Q: What are the two sequences?

A: The target is the Clp R domain of the chaperone ClpB from Blochmanniella floridana: LDRFDRSFQLALSDAQSIAIGKDNQFIEPVHVMYTFLKEKKYKSIRNLLIHAGSNVDQLYKSVEQVCNDLPRVESVDGDREVQCSHALVKILNLCDKLAQKYHSNIIFSEVFIIAALQSQDVLSILLKKSGIVKELLEKLVQYEQSN

The starting design, and first baseline, is a 73-residue minibinder: DKDKELIKLFIKKQMKNAGFSEEEIKEVLKELDKIDVKDKKKIAKILAKLGKNNPDKKDLLEDIMMILAKILN

Folding the sequences together gives this model.
């Protein structure tokens, strides 16, 4: 986690807050994507999606719907910790592998989009349906990692 | 030519998202077919002509050129 870029670490923290606020059992990949799409401080991720061909408004609506449909847990004691789902852990591990591929010691939040697209999570389906062109996304991220 | 098809797809998607008509998009793609897309000056000339006819979209067209530099590099 300490190799993750500061902005990426903040996005994971914001995603945890969303999961807690929605009474969800786990932090899911859609919580992280919802954070990126909702908050103006992540505008670089929104722009990356637009440039890669995504209909970002459609994506946001779809991500929000999935977040709202996630199972809710009853808070009996009100002190339950929210952990990363297995799907999110897999995507974060793939982010690390992508950073190594790009010869980067820092895991930047842009690789989350590529990792999610390669995953078996529902977020991959949402990203594809939004119109992302995988080759465009990869070229744009590769450029940012090299500069 | 794979680079040309990728650039055409990128420009098409950006123009569609910005509300350009299908006729405007087809004309730009037709002009792109006539050039070597690695020649950024020729792409800039095509987009400059589009910007002259659509002055409210000049910032978008400048953004497209900036991103094309990243895609082509």
């Amino acid at each position: 986690l300490d190799r993750f870029d500061r902005s990426f670490q903040l996005a994971l923290s914001d995603a945890q807050s969303i999961a807690i606020g929605k009474d969800n059992q786990f932090i899911e990949p859609v919580h992280v994507m919802y954070t990126f799409l909702k908050e103006k401080k992540y505008k670089s991720i929104r722009n990356l999606l637009i440039h890669a061909g995504s209909n970002v408004d459609q994506l946001y609506k779809s991500v929000e719907q999935v977040c709202n449909d996630l199972p809710r847990v009853e808070s009996v004691d009100g002190d339950r910790e929210v952990q990363c789902s297995h799907a999110l852990v897999k995507i974060l591990n793939l982010c690390d592998k992508l950073a190594q591929k790009y010869h980067s010691n820092i895991i930047f939040s842009e690789v989350f989009i590529i990792a999610a697209l390669q995953s078996q999570d529902v977020l991959s389906i949402l990203l594809k349906k939004s119109g992302i062109v995988k080759e465009l996304l990869e070229k744009l991220v590769q450029y940012e990692q090299s500069n | 030519d794979k680079d040309k098809e990728l650039i055409k797809l990128f420009i098409k998607k950006q123009m569609k998202n910005a509300g350009f008509s299908e006729e405007e998009i087809k004309e730009v793609l037709k002009e792109l077919d006539k050039i070597d897309v690695k020649d950024k000056k020729k792409i800039a000339k095509i987009l400059a002509k589009l910007g002259k006819n659509n002055p409210d979209k000049k910032d978008l067209l400048e953004d497209i050129m900036m991103i094309l530099a990243k895609i082509l590099n």

Q: Where do they meet?

A: The site spans the target's helical residues I50, H51, E135, L136, K139, L140, Y143 and E144, and its loop residues G53, G131 and V133. The binder presents L6, L9, F10, K13 and Q14 from helix 1, D63, I67, K70 and I71 from helix 4, and its terminal N73. All structures here are predicted, and every binding outcome is computed from them rather than measured.

Q: What happens when the binder takes L6→I, D63→N, K70→L and I71→V?

A: Predicted binding is far weaker, with no reliable placement on the target. In the baseline, binder K70 forms a salt bridge with target E144, which leucine cannot do, and D63 hydrogen-bonds to target H51. L6 and I71, both against target L136, also change shape, so no single mutation can be blamed.

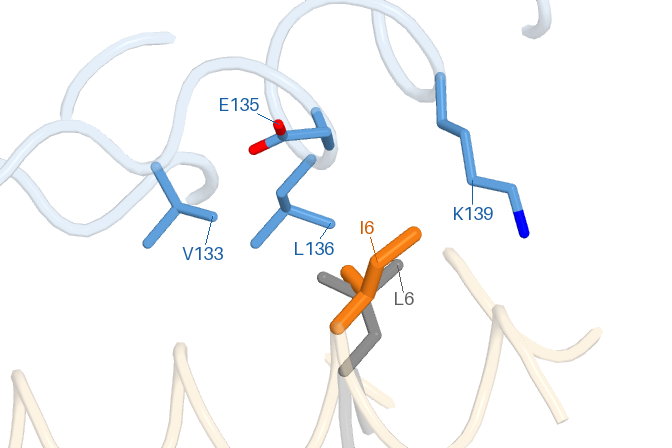
Binder L6→I near target V133, E135, L136 and K139, with the old side chain gray, the new one orange and target residues blue. Throughout, dashed lines are the polar contacts of just the one model drawn; the discussion ignores those that don't recur across predictions.

Q: What about F10→W, K13→E and N73→Q?

A: The variant comes out far behind in the prediction, and its position is uncertain. Binder F10 lies against target H51 and L136, where tryptophan may be too bulky. K13 hydrogen-bonds to the backbone of target G131, and glutamate cannot replace lysine as a donor.

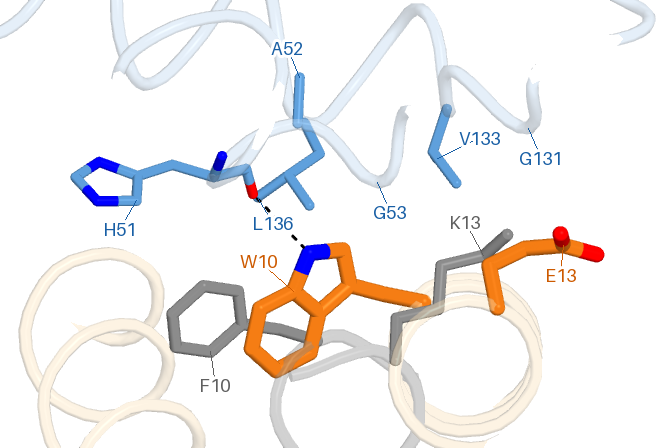
Binder F10→W and K13→E near target H51, G53, G131, V133 and L136.

Q: And K2→M, L6→I, F10→H and N73→L?

A: This set is computed to be highly unfavorable and yields no dependable complex. Binder K2 has no steady target contact, but the other three do. Histidine at 10 is smaller and more polar than phenylalanine, plausibly a poorer partner for target L136.

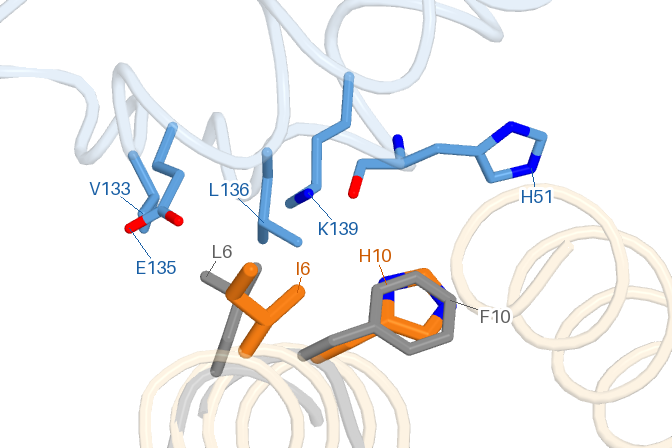
Binder L6→I and F10→H, overlaid on the baseline pose, near target H51, L136 and K139.

Q: How do Q14→N, E24→D, M65→G and N73→S fare?

A: They underperform badly in silico, leaving the docking unresolved. Binder Q14 hydrogen-bonds to the backbone of target I50, and asparagine has less reach. E24 and M65 lie outside the interface, though glycine at 65 could destabilize helix 4.

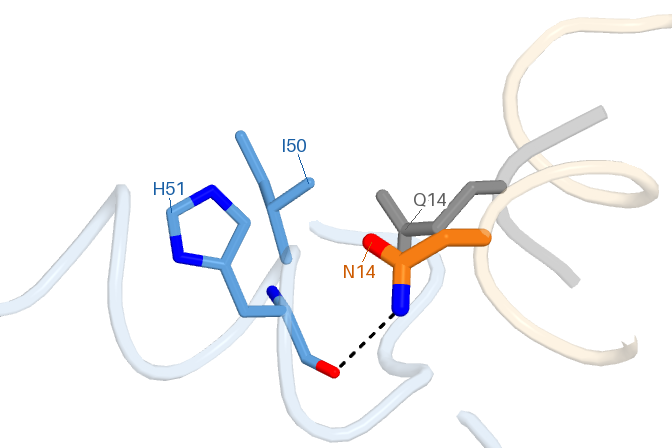
Binder Q14→N beside target I50 and H51.

Q: What do L6→I, Q14→F, I67→Y and K70→M do?

A: The variant is predicted to bind much more weakly, in no well-defined orientation. Phenylalanine at 14 has no side-chain donor for the target's I50 backbone, and methionine at 70 has no charge for target E144. Tyrosine at 67 may also crowd target H51.

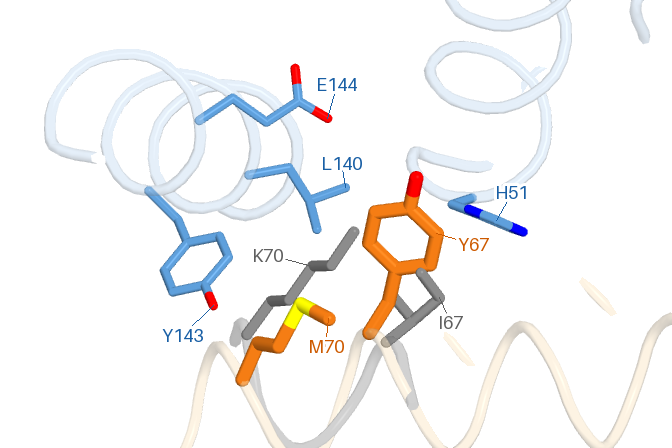
Binder I67→Y and K70→M near target H51, L140, Y143 and E144.

Q: Suppose the mutations are L6→N, Q14→L and I71→A.

A: They come out far behind in the prediction, without a credible binding mode. Binder L6 and I71 both cover target L136, and a polar asparagine and a small alanine probably leave it poorly buried. Leucine at 14 also gives up the side chain's hydrogen-bonding ability.

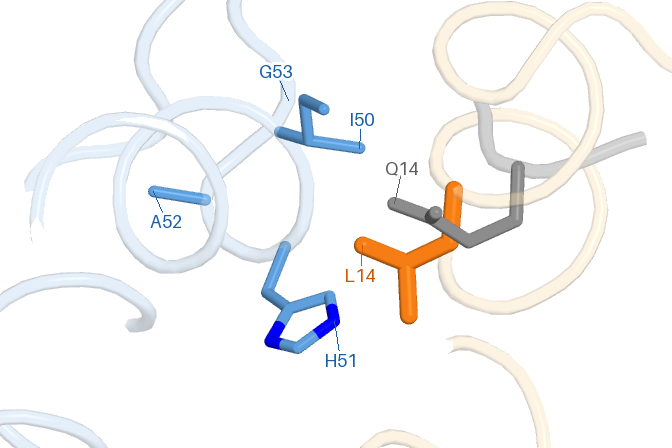
Binder Q14→L beside target I50, H51, A52 and G53.

Q: How about L6→F, L9→F, F10→L and Q14→N?

A: Predicted binding is much weaker, and the binder finds no settled position. Positions 6, 9 and 10 stay hydrophobic, but their bulk is redistributed over target V133, L136 and H51. Shape may therefore matter here, although the shortened side chain at 14 confounds that reading.

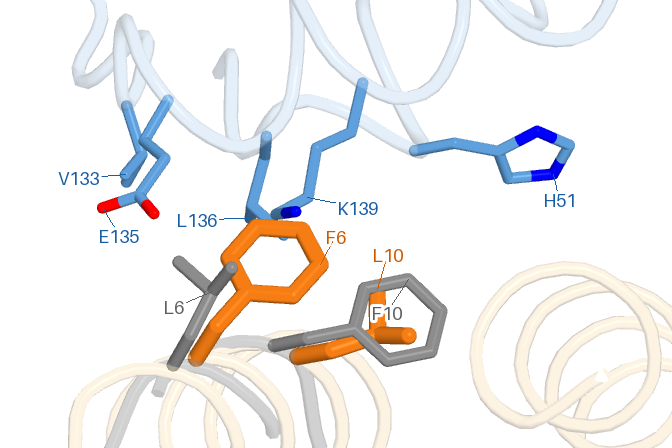
Binder L6→F and F10→L, overlaid on the baseline pose, near target H51, V133 and L136.

Q: What comes of D1→S, L9→E, Q14→K and I67→L?

A: The combination is computed to be strongly unfavorable, with no trustworthy interface. Binder L9 rests on target V133, a nonpolar partner likely to suit glutamate poorly. The residues facing target I50 and H51 change too, so the cause is not isolated.

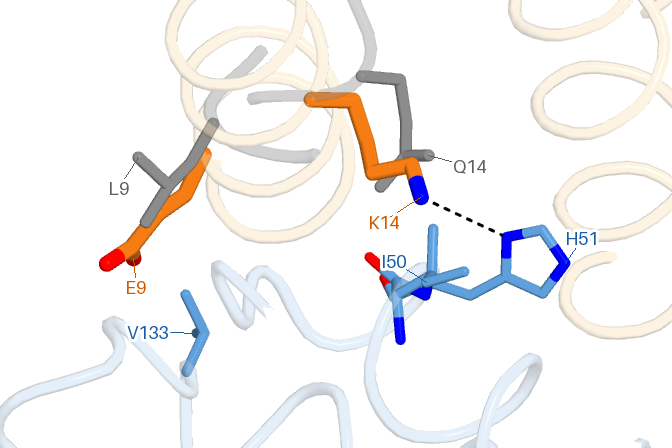
Binder Q14→K and L9→E near target I50, H51 and V133.

Q: And D1→S, D39→N and I67→Q?

A: This variant comes out far ahead in the prediction and becomes the baseline. Binder I67 only lay against target H51, whereas Q67 keeps that contact and adds a hydrogen bond, as an amide can with a histidine ring. Binder D63 now also nestles against H51, and I71 reaches target L140. Q67 is a plausible contributor, but the other mutations each remove a negative charge and may matter despite making no steady target contact.

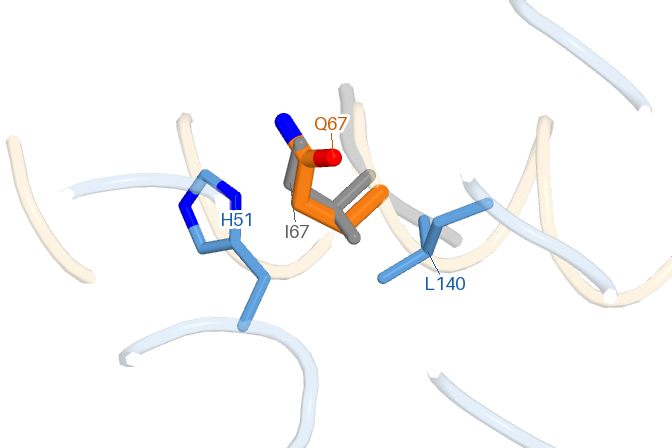
Binder I67→Q near target H51 and L140.

Q: On that baseline, what do K41→D, I43→V, L68→V and N73→S do?

A: Predicted binding is stronger, and all four are carried forward into a new baseline. Binder S73 touches target Y143 just as N73 did. Positions 41 and 43 in helix 3 and 68 in helix 4 have no steady target contact before or after, so the contacts leave the gain unexplained.

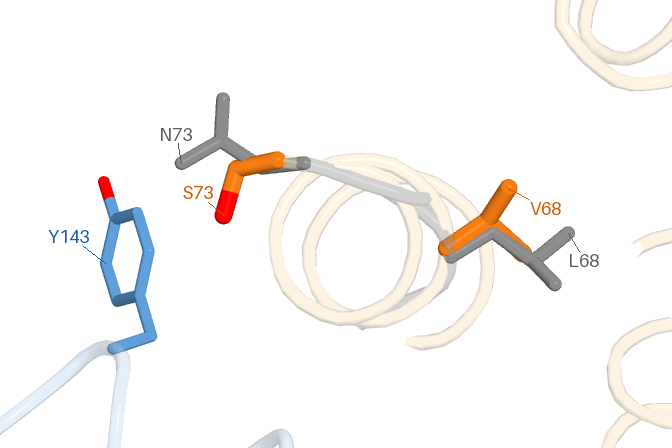
Binder N73→S and L68→V, with target Y143.

Q: What about L6→V, L9→F, F10→L and S73→T?

A: The variant underperforms by a wide margin in silico and cannot be placed reliably. Binder L6 and F10 both meet target L136, and both shrink, while position 9 grows beside target V133. This again suggests that hydrophobicity alone is not enough on helix 1.

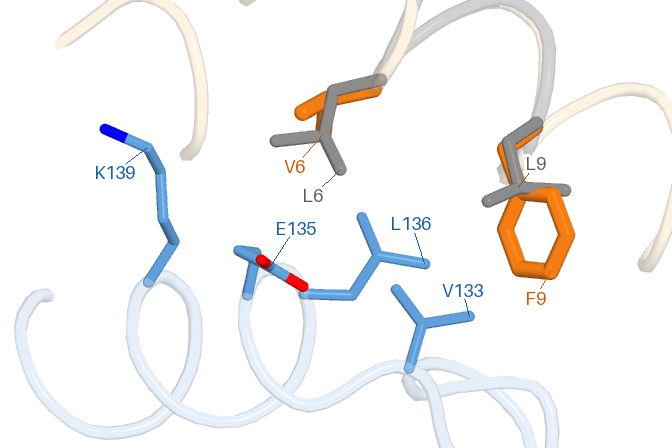
Binder L6→V and L9→F, overlaid on the baseline pose, near target V133, L136 and K139.

Q: How do Q14→N, E24→D and Q67→T compare?

A: They are predicted to bind more weakly, so the baseline stands. Binder N14 hydrogen-bonds to the backbone of target H51, where Q14 reached that of I50. T67 touches H51, as Q67 does in this baseline without its earlier hydrogen bond, and position 24 stays out of contact. The switched backbone partner may account for the loss.

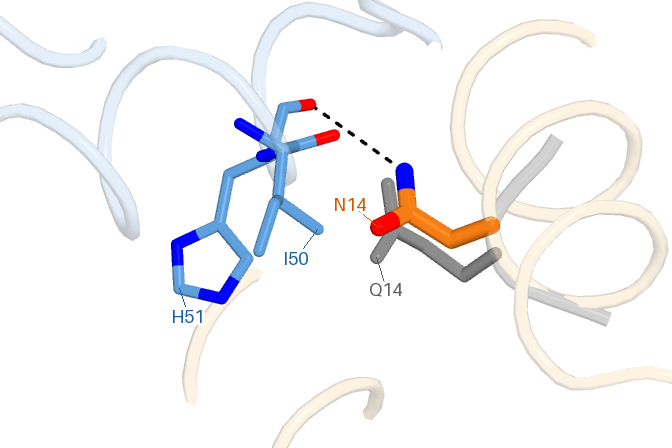
Binder Q14→N next to target I50 and H51.

Q: And L6→N, Q14→W and Q67→S?

A: Predicted binding is far weaker, and the arrangement of the complex is unclear. Asparagine at 6 offers target L136 little nonpolar surface, tryptophan at 14 may be too large beside target I50, and serine at 67 may cover less of target H51.

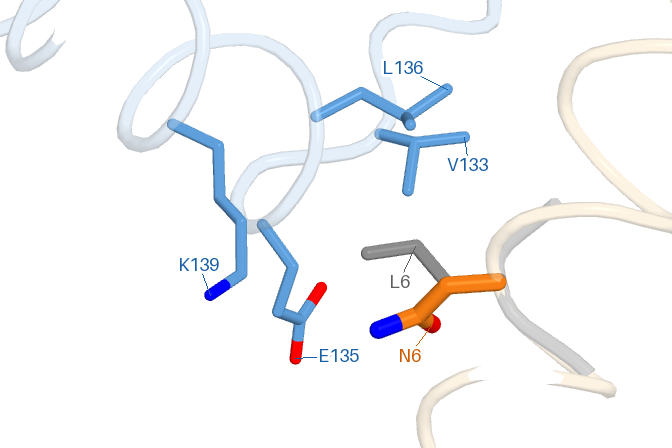
Binder L6→N, overlaid on the baseline pose, near target V133, E135, L136 and K139.

Q: What follows from L6→R, K13→R and Q67→E?

A: These are computed to be very unfavorable, with no convincing docked structure. Arginine at 6 puts a positive charge where leucine met target L136 and K139, possibly repelling the latter. Arginine at 13 keeps its charge, but its broader tip may fit less well by target G53, G131 and V133.

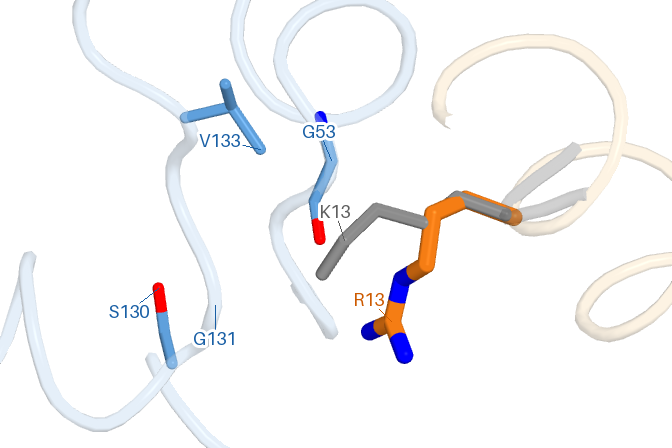
Binder K13→R, overlaid on the baseline pose, near target G53, S130, G131 and V133.

Q: What happens with L6→F, K13→Y, D63→R and I71→D?

A: The variant falls far behind in the prediction, and no placement is dependable. Aspartate at 71 brings a charge to the nonpolar target L136 and L140, likely at a cost. Arginine at 63 reverses the charge of a hydrogen-bond partner of target H51, while both helix 1 positions gain rings.

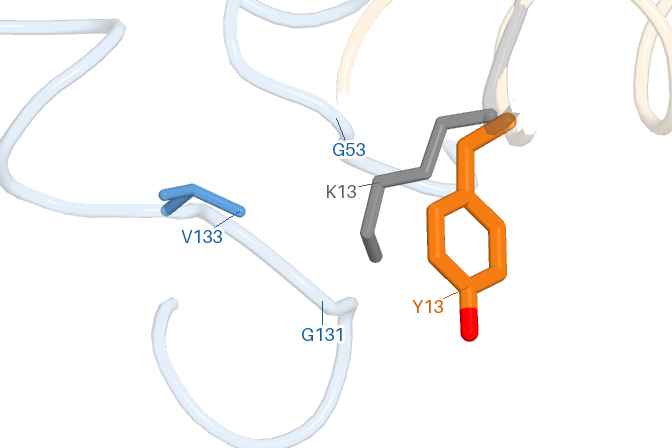
Binder K13→Y, overlaid on the baseline pose, near target G53, G131 and V133.

Q: How about F10→E, K13→P, Q14→L and Q67→V?

A: They underperform severely in silico, leaving the binding mode undefined. Glutamate at 10 replaces the ring against target H51 and L136, and proline at 13 probably distorts helix 1. Neither new side chain at 13 or 14 can hydrogen-bond to the target's backbone.

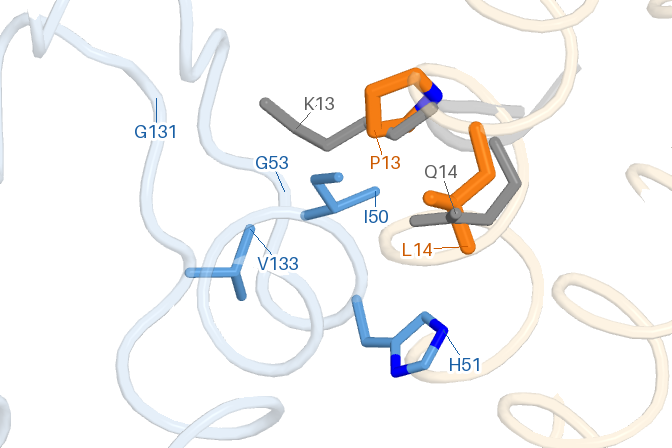
Binder K13→P and Q14→L, overlaid on the baseline pose, near target I50, G53 and G131.

Q: And L9→G, K13→Y, Q14→K and I71→H?

A: This variant is predicted to bind far more weakly, with an uncertain orientation. Glycine at 9 removes the side chain resting on target V133, and histidine at 71 is more polar than isoleucine beside target L136 and L140. Both binder residues that bond to the target's backbone are replaced as well.

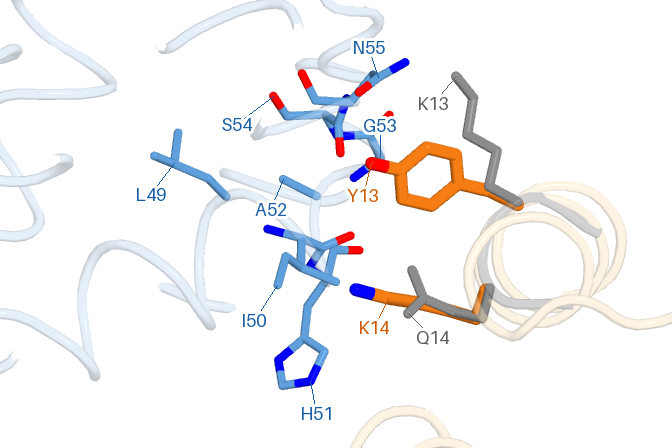
Binder K13→Y and Q14→K, overlaid on the baseline pose, near target I50, H51 and G53.

Q: What do L60→D, Q67→T and S73→N give?

A: Predicted binding is about the same, and the baseline is kept. Binder T67 preserves the contact with target H51, N73 only grazes target Y143, which S73 lay against, and position 60 remains out of contact. Threonine thus seems tolerated at 67, hinting that the earlier loss with it came from Q14→N or E24→D, though mutations can offset one another.

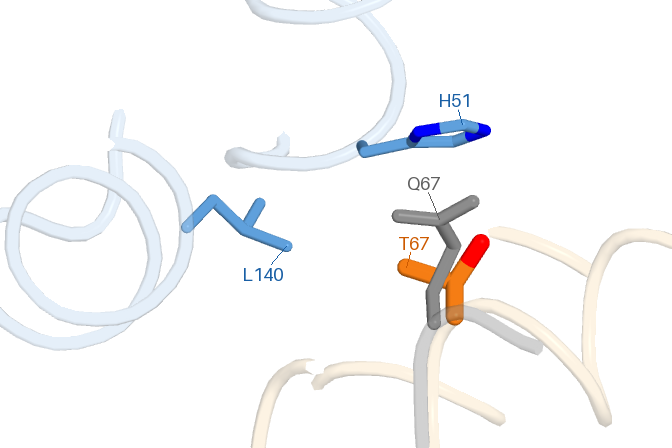
Binder Q67→T near target H51 and L140.

Q: Which design is best overall?

A: It carries D1→S, D39→N, K41→D, I43→V, I67→Q, L68→V and N73→S, and comes out far ahead of the start in the prediction, with a confidently modelled interface: SKDKELIKLFIKKQMKNAGFSEEEIKEVLKELDKIDVKNKDKVAKILAKLGKNNPDKKDLLEDIMMQVAKILS

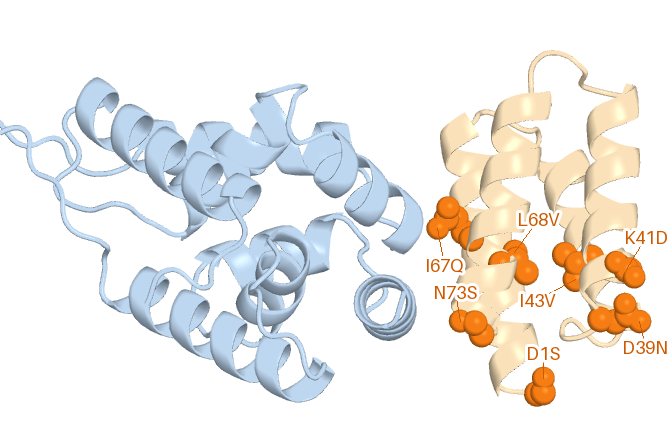
The final complex, with the target pale blue, the binder pale orange and side chains that differ from the start as orange spheres.

Q: What does this target want from a binder?

A: The predictions favor a closely fitted hydrophobic center: binder L6, F10 and I71 around target L136, with I71 also on target L140 and L9 on target V133. Around it, they favor keeping binder K13 and Q14, long donors that reach the target's G131 and I50 backbone, and K70, whose positive charge pairs with target E144. Target H51 is flanked by binder F10, D63 and a neutral polar residue at 67, glutamine or apparently threonine. At 73, serine touches target Y143, though asparagine seems acceptable.

The predictions disfavor variants that add charge or polarity to the hydrophobic center, reshape it, replace the backbone-bonding residues or drop the salt bridge. Because the mutations always come in groups, these preferences are inferences, and none is established for a single residue.